Residue swaps in a nanobody against the toxin RelE

The target was the addiction module toxin RelE from Actinomycetota: MSRLEAKFTASFGSDLKRMAKRKNRNLVELEKVLELVLENSQKSLNELRQRHRMHTLSGKWAGRKECHVANMGDWLLIWSTDERFAYFERTGTHDELFR

The starting binder was a 126-residue nanobody: EVQLVESGGGVVQPGGSLRLSCAASGFTFGSSYVYWYRQAAGIERELIASISLLGIINYVDSVKGRFTISRDNSENTMYLQMNSLRAEDTGLYYCAKGPRIFDGDTYYYRPDIDVWGQGTLVTVSS

Computed backbone of the complex, before any changes:
């Protein structure tokens, strides 16, 4: 099993700045999820699936993964992967990412 | 091959300043967690500062307010600005990269180090 390296899109950077301004959004929770994605082990992927409701998106997001960053609040992360990289594309509320 | 090379160590008087550099090759600083450690004679290396994947910077209490991490993406180089240096800051300073790993059933992060630099010596002496 092979650990991935992170890449971030410009949209993710903008999303992150917006989420960081919100006092009820703990960026440490986002970092925990990013680390689970990068670890890319059977154990980390099972945790994403079970605790963060990870699933594969369809439609215009076909092939991307989505998960919930924390148990509380409306906070999503969207990414894709290849053999070497995780591409973190968006983060934010459901309305921000899908409306 | 991933390599980290520290520089900028030297002898400085208490209250003085130094800026350490960490030049990276084989990866970019934005793609991994990066750390500064130091080691005084006869003790274990201690974490003193880190930059997360999201750019969140953390310092241990003993250096907070005196040390500042920065980076230059065009040169793939990280810096540690050390101000108000004290005798207890004397030691070998290492930059490092590695993941942040959850340990068991807690939310604590425990970085494991993939790559260490060779170290640069900082001596704070009258």
């Amino acid at each position: 099993m092979s650990r991935l390296e992170a890449k971030f899109t410009a949209s993710f950077g903008s999303d992150l700045k917006r989420m960081a301004k919100r006092k009820n959004r703990n960026l440490v929770e986002l970092e925990k999820v990013l680390e689970l994605v990068l670890e890319n082990s059977q154990k980390s992927l099972n945790e994403l699936r079970q605790r963060h409701r990870m699933h594969t998106l369809s439609g215009k997001w076909a092939g991307r993964k989505e998960c919930h960053v924390a148990n509380m609040g409306d906070w999503l992360l969207i990414w894709s992967t290849d053999e070497r990289f995780a591409y973190f594309e968006r983060t934010g509320t459901h309305d921000e990412l899908f409306r | 091959e991933v390599q980290l090379v520290e520089s900028g160590g030297g002898v400085v008087q208490p209250g003085g300043s130094l800026r350490l550099s960490c030049a990276a090759s084989g990866f970019t600083f934005g793609s991994s967690y990066v750390y500064w450690y130091r080691q005084a004679a006869g003790i274990e290396r201690e974490l003193i500062a880190s930059i997360s994947l999201l750019g969140i910077i953390n310092y241990v209490d003993s250096v907070k307010g005196r040390f500042t991490i920065s980076r230059d993406n065009s040169e793939n180089t990280m810096y540690l600005q050390m101000n108000s240096l004290r005798a207890e800051d004397t030691g070998l300073y290492y930059c490092a990269k590695g993941p942040r790993i959850f340990d068991g059933d807690t939310y604590y992060y425990r970085p494991d180090i993939d790559v260490w630099g060779q170290g640069t010596l900082v001596t704070v002496s009258s």

The site centred on a helical stretch of the target. In the binder's CDR2 loop, Leu54 nestled among target Phe8, Leu16, Leu30, Glu31 and Leu34. Binder Leu53 touched target Leu38, binder Ile56 lay against target Leu27 and Glu31, and binder Ser52 hydrogen-bonded to that glutamate. From CDR3, Pro99 met target Arg3, and the Arg100 backbone bonded to target Glu35.

Numbering is sequential along each chain, not by an antibody scheme. All structures and outcomes here were computed, not measured in an assay. Each trial swapped binder residues in the parent, meaning the best design so far.

Trial 1 swapped proline 99 to lysine and phenylalanine 102 to tyrosine, and the binder showed a large loss of predicted affinity compared with the parent. Pro99 had rested on target Arg3, while Phe102 had only grazed target Lys32. The variant could not be placed reliably. Repulsion between lysine and the target arginine was plausible, but the two swaps could not be separated.

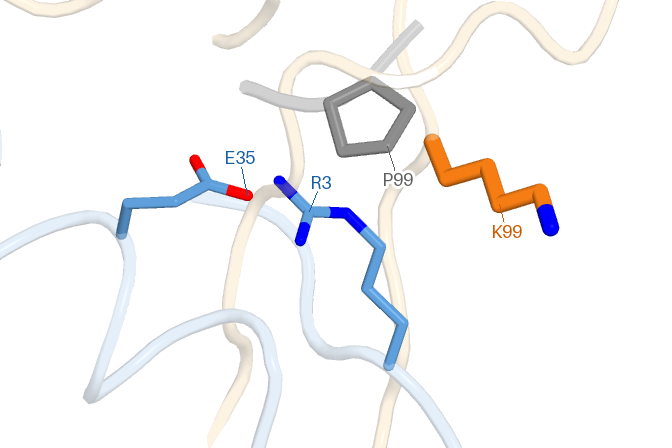
Proline 99 to lysine, laid onto the parent's pose near target Arg3 and Glu35, with the old side chain gray, the new one orange and target residues blue. Here and below, any dashes link polar atoms that lie close in one sampled model; a bond that most other predictions lack is treated as absent in the text.

Trial 2, serine 52 to lysine with leucine 53 to asparagine, was predicted to bind worse than the parent. No dependable binding geometry emerged. The swaps removed the hydroxyl that had bonded to target Glu31 and the hydrophobic side chain against target Leu38, and either loss could have mattered.

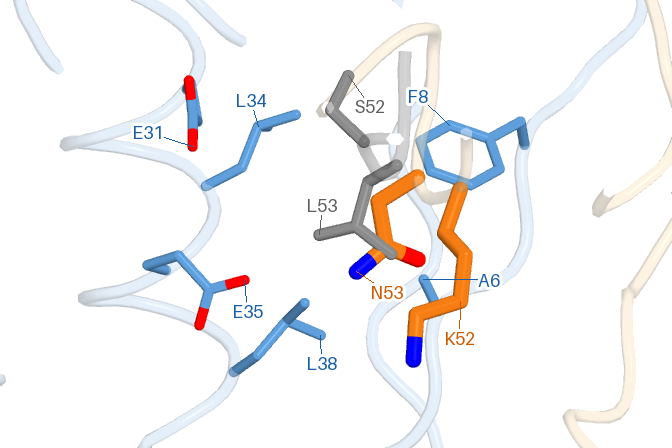
Serine 52 to lysine and leucine 53 to asparagine, with target residues including Glu31, Leu34 and Leu38.

In trial 3, carrying proline 99 to lysine and threonine 106 to serine, the modelled complex appeared less stable than the parent's. Binder Thr106 had made no steady contact, and the variant's position on the target was uncertain. Lysine 99 had now featured in two losses, strengthening the suspicion that it sat badly beside target Arg3.

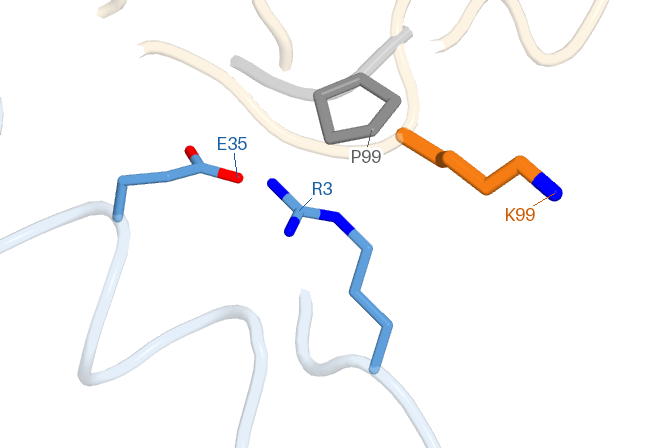
Proline 99 to lysine, overlaid on the parent's pose beside target Arg3 and Glu35.

Trial 4, tyrosine 33 to asparagine, was predicted to destabilize the complex greatly. This CDR1 tyrosine had only brushed target Glu31 and Glu35, yet without it the binder found no convincing placement. Such light contacts hardly explained the size of the loss; perhaps the ring also supported the neighbouring binder loops.

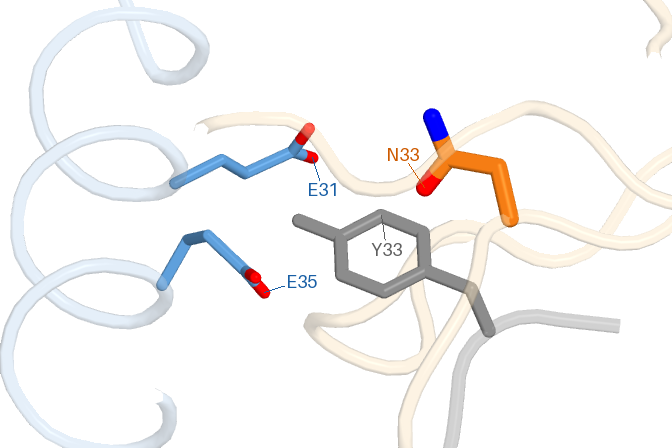
Tyrosine 33 to asparagine, with target Glu31 and Glu35.

Trial 5 swapped serine 32 to tyrosine and phenylalanine 102 to tyrosine, bringing a gain in predicted affinity and a new parent. Binder position 32 had no steady contact before or after, and position 102 traded a glancing touch on target Lys32 for one on Glu47. The binder shifted, settling its Tyr33 against target Glu35 while its Arg100 lost the backbone bond there. The gain may have come from this repositioning, since neither new ring made substantial contact.

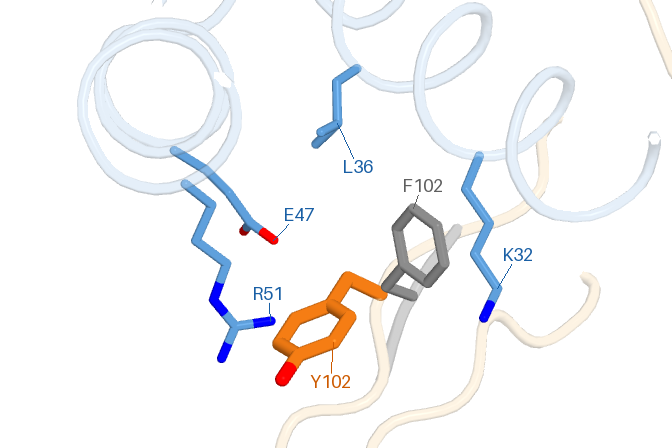
Phenylalanine 102 to tyrosine, with target Lys32, Leu36, Glu47 and Arg51.

Trial 6, proline 99 to aspartate, was predicted to bind worse than the parent. Proline had packed against target Arg3, whereas aspartate hardly reached it and formed no salt bridge. An opposite charge was apparently no substitute for a side chain that fitted against the arginine.

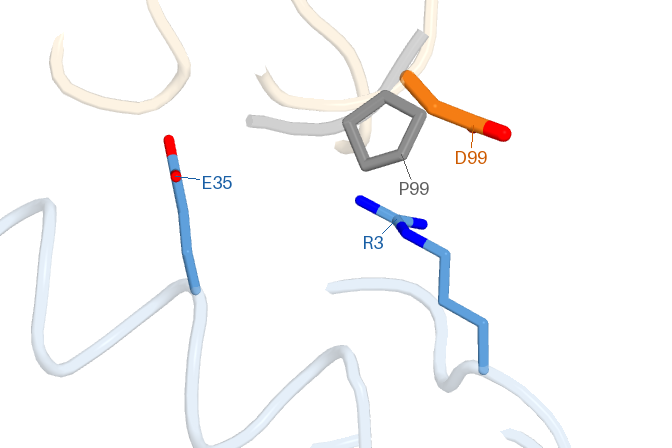
Proline 99 to aspartate, with target Arg3 and Glu35.

In trial 7, with tyrosine 32 to phenylalanine and proline 99 to glycine, the computed complex looked far less stable than the parent's. There was no trustworthy structure to inspect. Binder Tyr32 had lacked a steady partner, while glycine removed the ring that touched target Arg3 and may have loosened CDR3, though neither swap was tested alone.

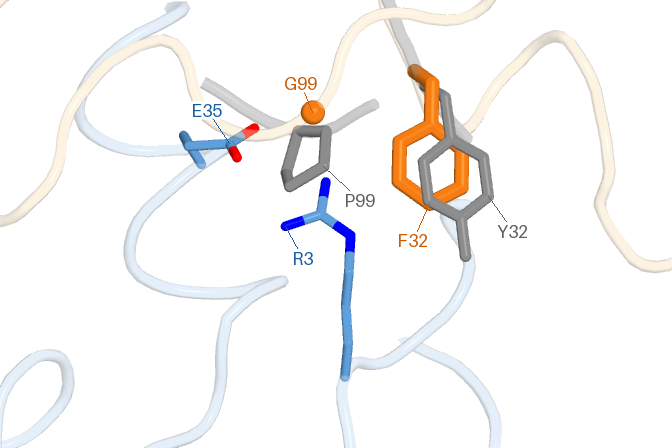
Tyrosine 32 to phenylalanine and proline 99 to glycine, with target Arg3 and Glu35.

Trial 8, proline 99 to phenylalanine with tyrosine 102 to phenylalanine, strongly destabilized the predicted complex. The old residues had rested on target Arg3 and skimmed target Glu47, respectively, and the new ones could not be located with confidence. Extra bulk at 99, the missing hydroxyl at 102, or both could have been responsible.

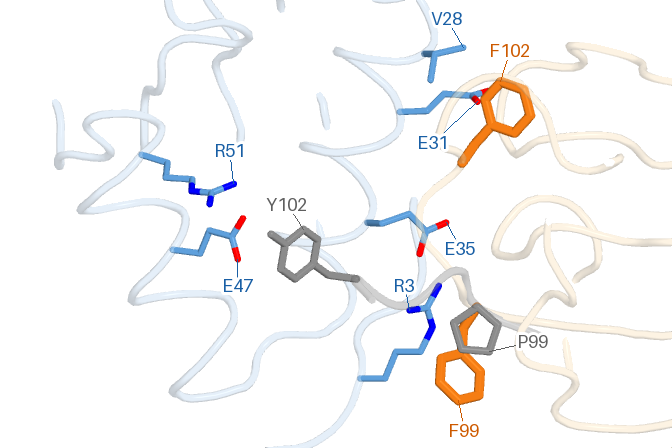
Proline 99 and tyrosine 102 each to phenylalanine, laid onto the parent's pose, with target residues including Arg3, Glu35 and Glu47.

Trial 9 swapped proline 99 to tyrosine and aspartate 112 to lysine, and the binder gained predicted affinity, becoming the parent. Tyr99 kept the packing on target Arg3, as suits an aromatic ring beside a flat, positive group, while binder position 112 still had no steady contact. Elsewhere, binder Tyr102 gained a backbone hydrogen bond to target Glu39 and another bond to Glu47, and binder Tyr109 met target Leu36. CDR3 seemed better seated, through either swap or both.

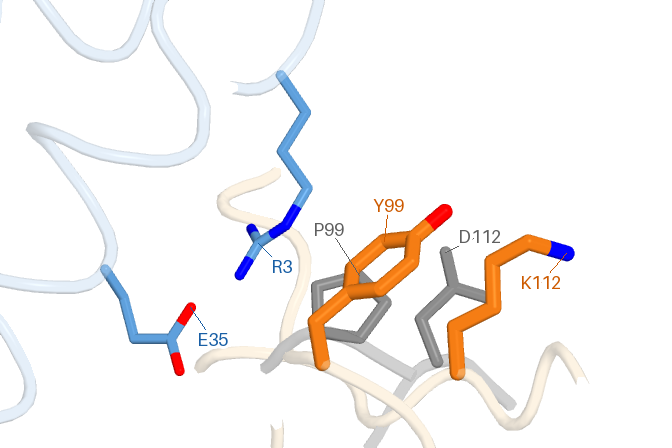
Proline 99 to tyrosine and aspartate 112 to lysine, with target Arg3 and Glu35.

Trial 10, glycine 30 to leucine with serine 52 to lysine, was predicted to bind far worse than the parent. Leu30 packed on target Phe8, which glycine had scarcely touched, but Lys52 merely leaned on target Glu31 where serine had hydrogen-bonded. Binder Tyr109 also came away from target Glu35. Together with trial 2, this suggested that lysine was too long for position 52, despite its complementary charge.

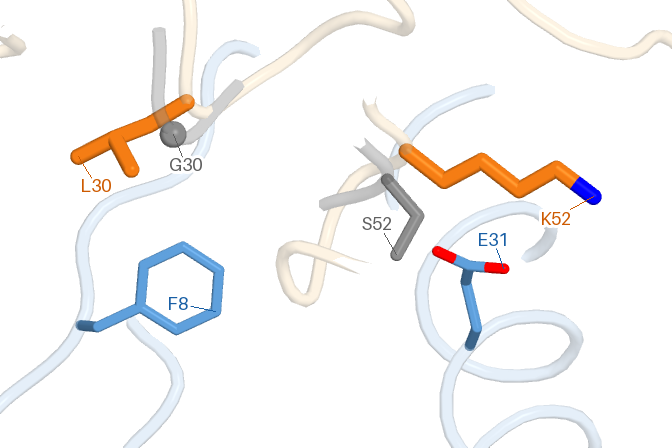
Glycine 30 to leucine and serine 52 to lysine, with target Phe8 and Glu31.

In trial 11, carrying isoleucine 101 to tyrosine and glycine 104 to glutamate, the modelled complex appeared less stable than the parent's. Glu104 turned a faint contact with target Lys43 into a salt bridge, but Tyr101 lost isoleucine's light touch on target Glu39. Binder Tyr102 also lost its backbone bond to target Glu39 and its packing on Leu36 and Glu47. The new bridge evidently did not offset the other effects on the loop.

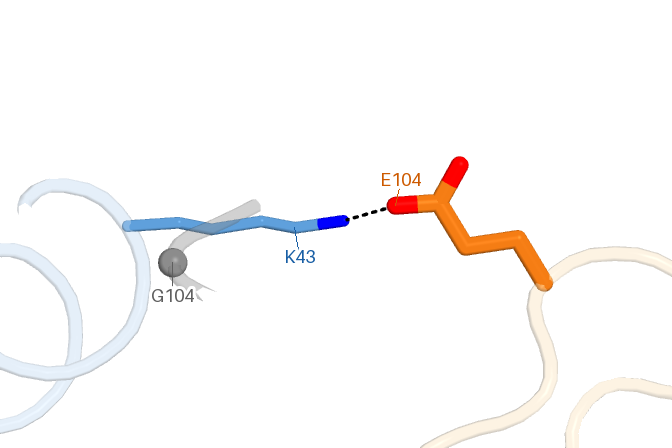
Glycine 104 to glutamate beside target Lys43, with the parent laid onto the new pose.

Trial 12, tyrosine 32 to serine with aspartate 103 to leucine, left the predicted stability about unchanged, and the parent stayed. Marginal contacts disappeared, those of Tyr32 with target Arg3 and Glu5 and that of Asp103 with target Lys43. Binder Tyr102 again lost its bond to target Glu39 and packing on Glu47, and binder Tyr109 lost a bond to the target's Lys32 backbone. These contacts therefore looked dispensable, a reason not to blame trial 11 on them alone.

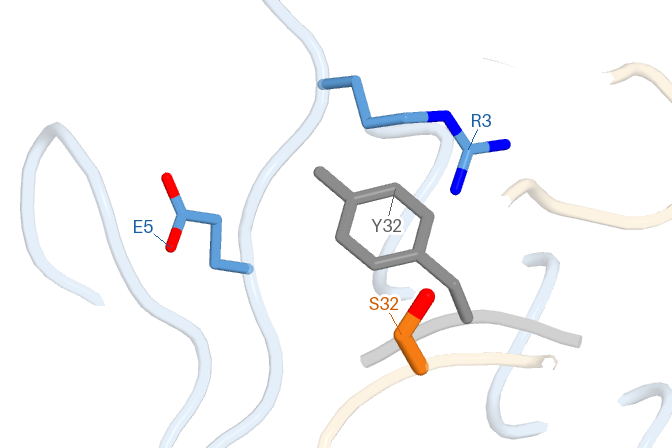
Tyrosine 32 to serine, with target Arg3 and Glu5.

Trial 13 swapped phenylalanine 29 to valine and tyrosine 107 to aspartate, giving higher predicted affinity than the parent, and both swaps were kept. Tyr107 had only grazed target Arg51, whereas Asp107 formed a salt bridge with target Lys32, although binder Tyr109 left target Leu36. The charge pair was a plausible contributor. Binder position 29 had no steady contact in either form, but could have influenced the shape of CDR1.

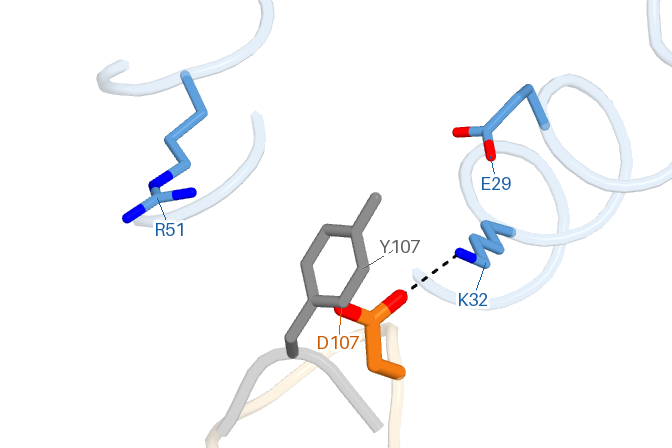
Tyrosine 107 to aspartate, with target Glu29, Lys32 and Arg51.

Trial 14, leucine 54 to valine with isoleucine 101 to histidine, was predicted to bind worse than the parent. Leu54 had reached target Phe12, Leu16, Leu30, Glu31 and Leu34. Valine kept the backbone bond to target Glu31 and picked up Leu27, but lost Phe12, Leu30 and Leu34. Binder His101 gained a hydrogen bond to target Glu39, while binder Tyr109 came off target Lys32. The likeliest reading was that the shorter valine underfilled the hydrophobic pocket.

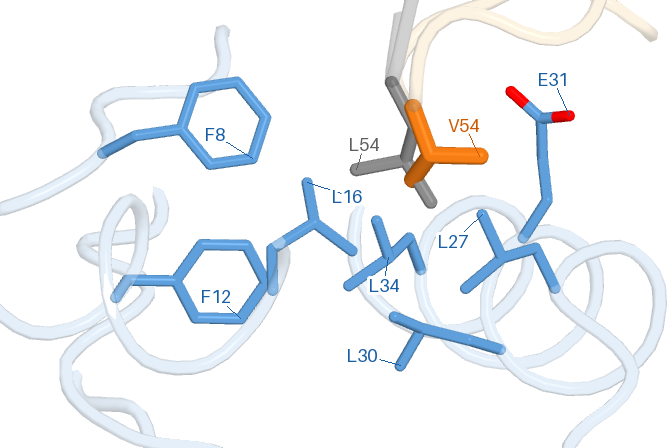
Leucine 54 to valine, among target residues including Phe12, Leu16, Leu27, Leu30 and Leu34.

In trial 15, with arginine 100 to phenylalanine and tyrosine 102 to arginine, the computed complex appeared much less stable than the parent's. Phe100 lost arginine's backbone bond to target Arg3 and most of its contact with Glu35. Binder Tyr102 had spread across target Leu36, Glu39, Lys43, Ser44 and Glu47; its replacement formed a salt bridge to Glu47 but sat near the target's positive Arg51. Binder Asp105 gained a bridge to target Lys43, yet binder Asp107 lost its own, and binder Tyr33 let go of target Glu35. The damage seemed to extend well beyond the swapped positions.

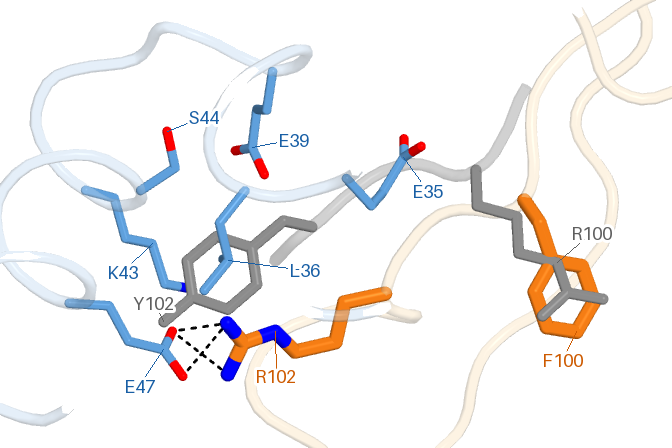
Arginine 100 to phenylalanine and tyrosine 102 to arginine, with target residues including Glu35, Glu39, Lys43 and Glu47.

Trial 16, arginine 100 to glycine, stabilized the predicted complex and was carried forward. Glycine gave up the backbone bond to target Arg3 and hardly touched Glu35. Binder Tyr102, however, moved from target Leu36, Glu39 and Lys43 to pack on Val28 and Glu31, hydrogen-bonding to the latter. Glycine's small size and flexibility, which phenylalanine had not offered, probably let CDR3 settle differently.

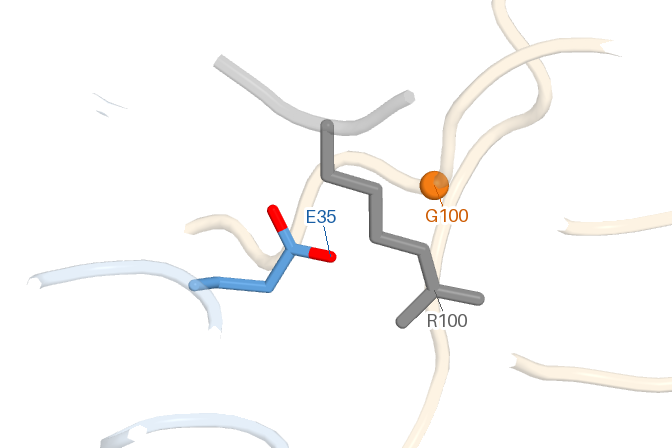
Arginine 100 to glycine, with target Glu35.

Trial 17 swapped tyrosine 99 to alanine and tyrosine 109 to glycine, and predicted affinity fell far below the parent's. Ala99 no longer reached target Arg3, and Gly109 lost a light contact with target Glu31. The binder shifted, its Thr28 and Ser31 gaining backbone bonds to target Glu5 and Arg3, respectively, while its Tyr33 lost target Glu35 and its Tyr102 lost target Val28. One or both rings may have helped hold the binder's orientation.

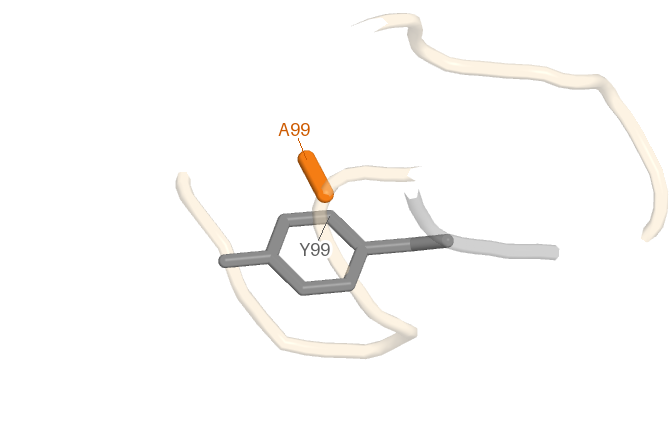
Tyrosine 99 to alanine, with the parent laid onto the new pose and no target residue close enough to draw.

The best design came from trial 16 and was predicted to bind far better than the start, with a confidently modelled interface. It carried Val29, Tyr32, Tyr99, Gly100, Tyr102, Asp107 and Lys112.

Its sequence was: EVQLVESGGGVVQPGGSLRLSCAASGFTVGSYYVYWYRQAAGIERELIASISLLGIINYVDSVKGRFTISRDNSENTMYLQMNSLRAEDTGLYYCAKGYGIYDGDTDYYRPKIDVWGQGTLVTVSS

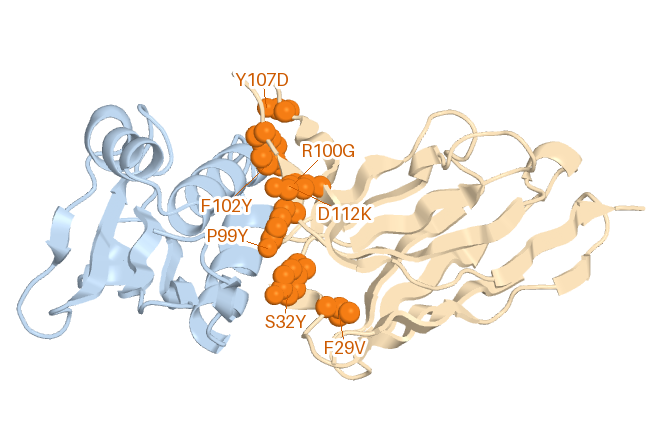
The whole final complex, with the target pale blue, the binder pale orange and side chains that differ from the start as orange spheres.

Overall, the predictions favored a binder that filled the target's hydrophobic pocket and surrounded target Glu31 with neutral hydrogen-bond donors. In CDR2, that meant leucine at 54 reaching target Phe12, Leu16, Leu30 and Leu34, and hydrophobic Ile56 covering target Leu27 and Val28. The binder's small Ser52 and the backbones of its Leu53 and Leu54 all bonded to target Glu31.

Around that core, they favored binder tyrosines: at 33 against target Glu31 and Glu35, at 99 against target Arg3, and at 102 against target Val28, Glu31 and Lys32, with glycine at 100 apparently giving the loop room. At the edges, binder Ser31 and Tyr32 bonded to target Ala6 and Glu5, though Tyr32 had looked replaceable, and the binder's Thr106 backbone bonded to target Lys32. Binder Asp107 ended up hydrogen-bonded to target Asn26 and near the like-charged Glu29, so its earlier salt bridge did not appear essential.

The predictions disfavored asparagine at binder position 33 and aspartate at 99, each tested alone. Paired swaps also cast doubt on lysine at 52, a shorter side chain at 54, lysine or very small residues at 99, and arginine at 102. A new salt bridge or hydrogen bond at the edge did not rescue variants that also lost packing at the centre.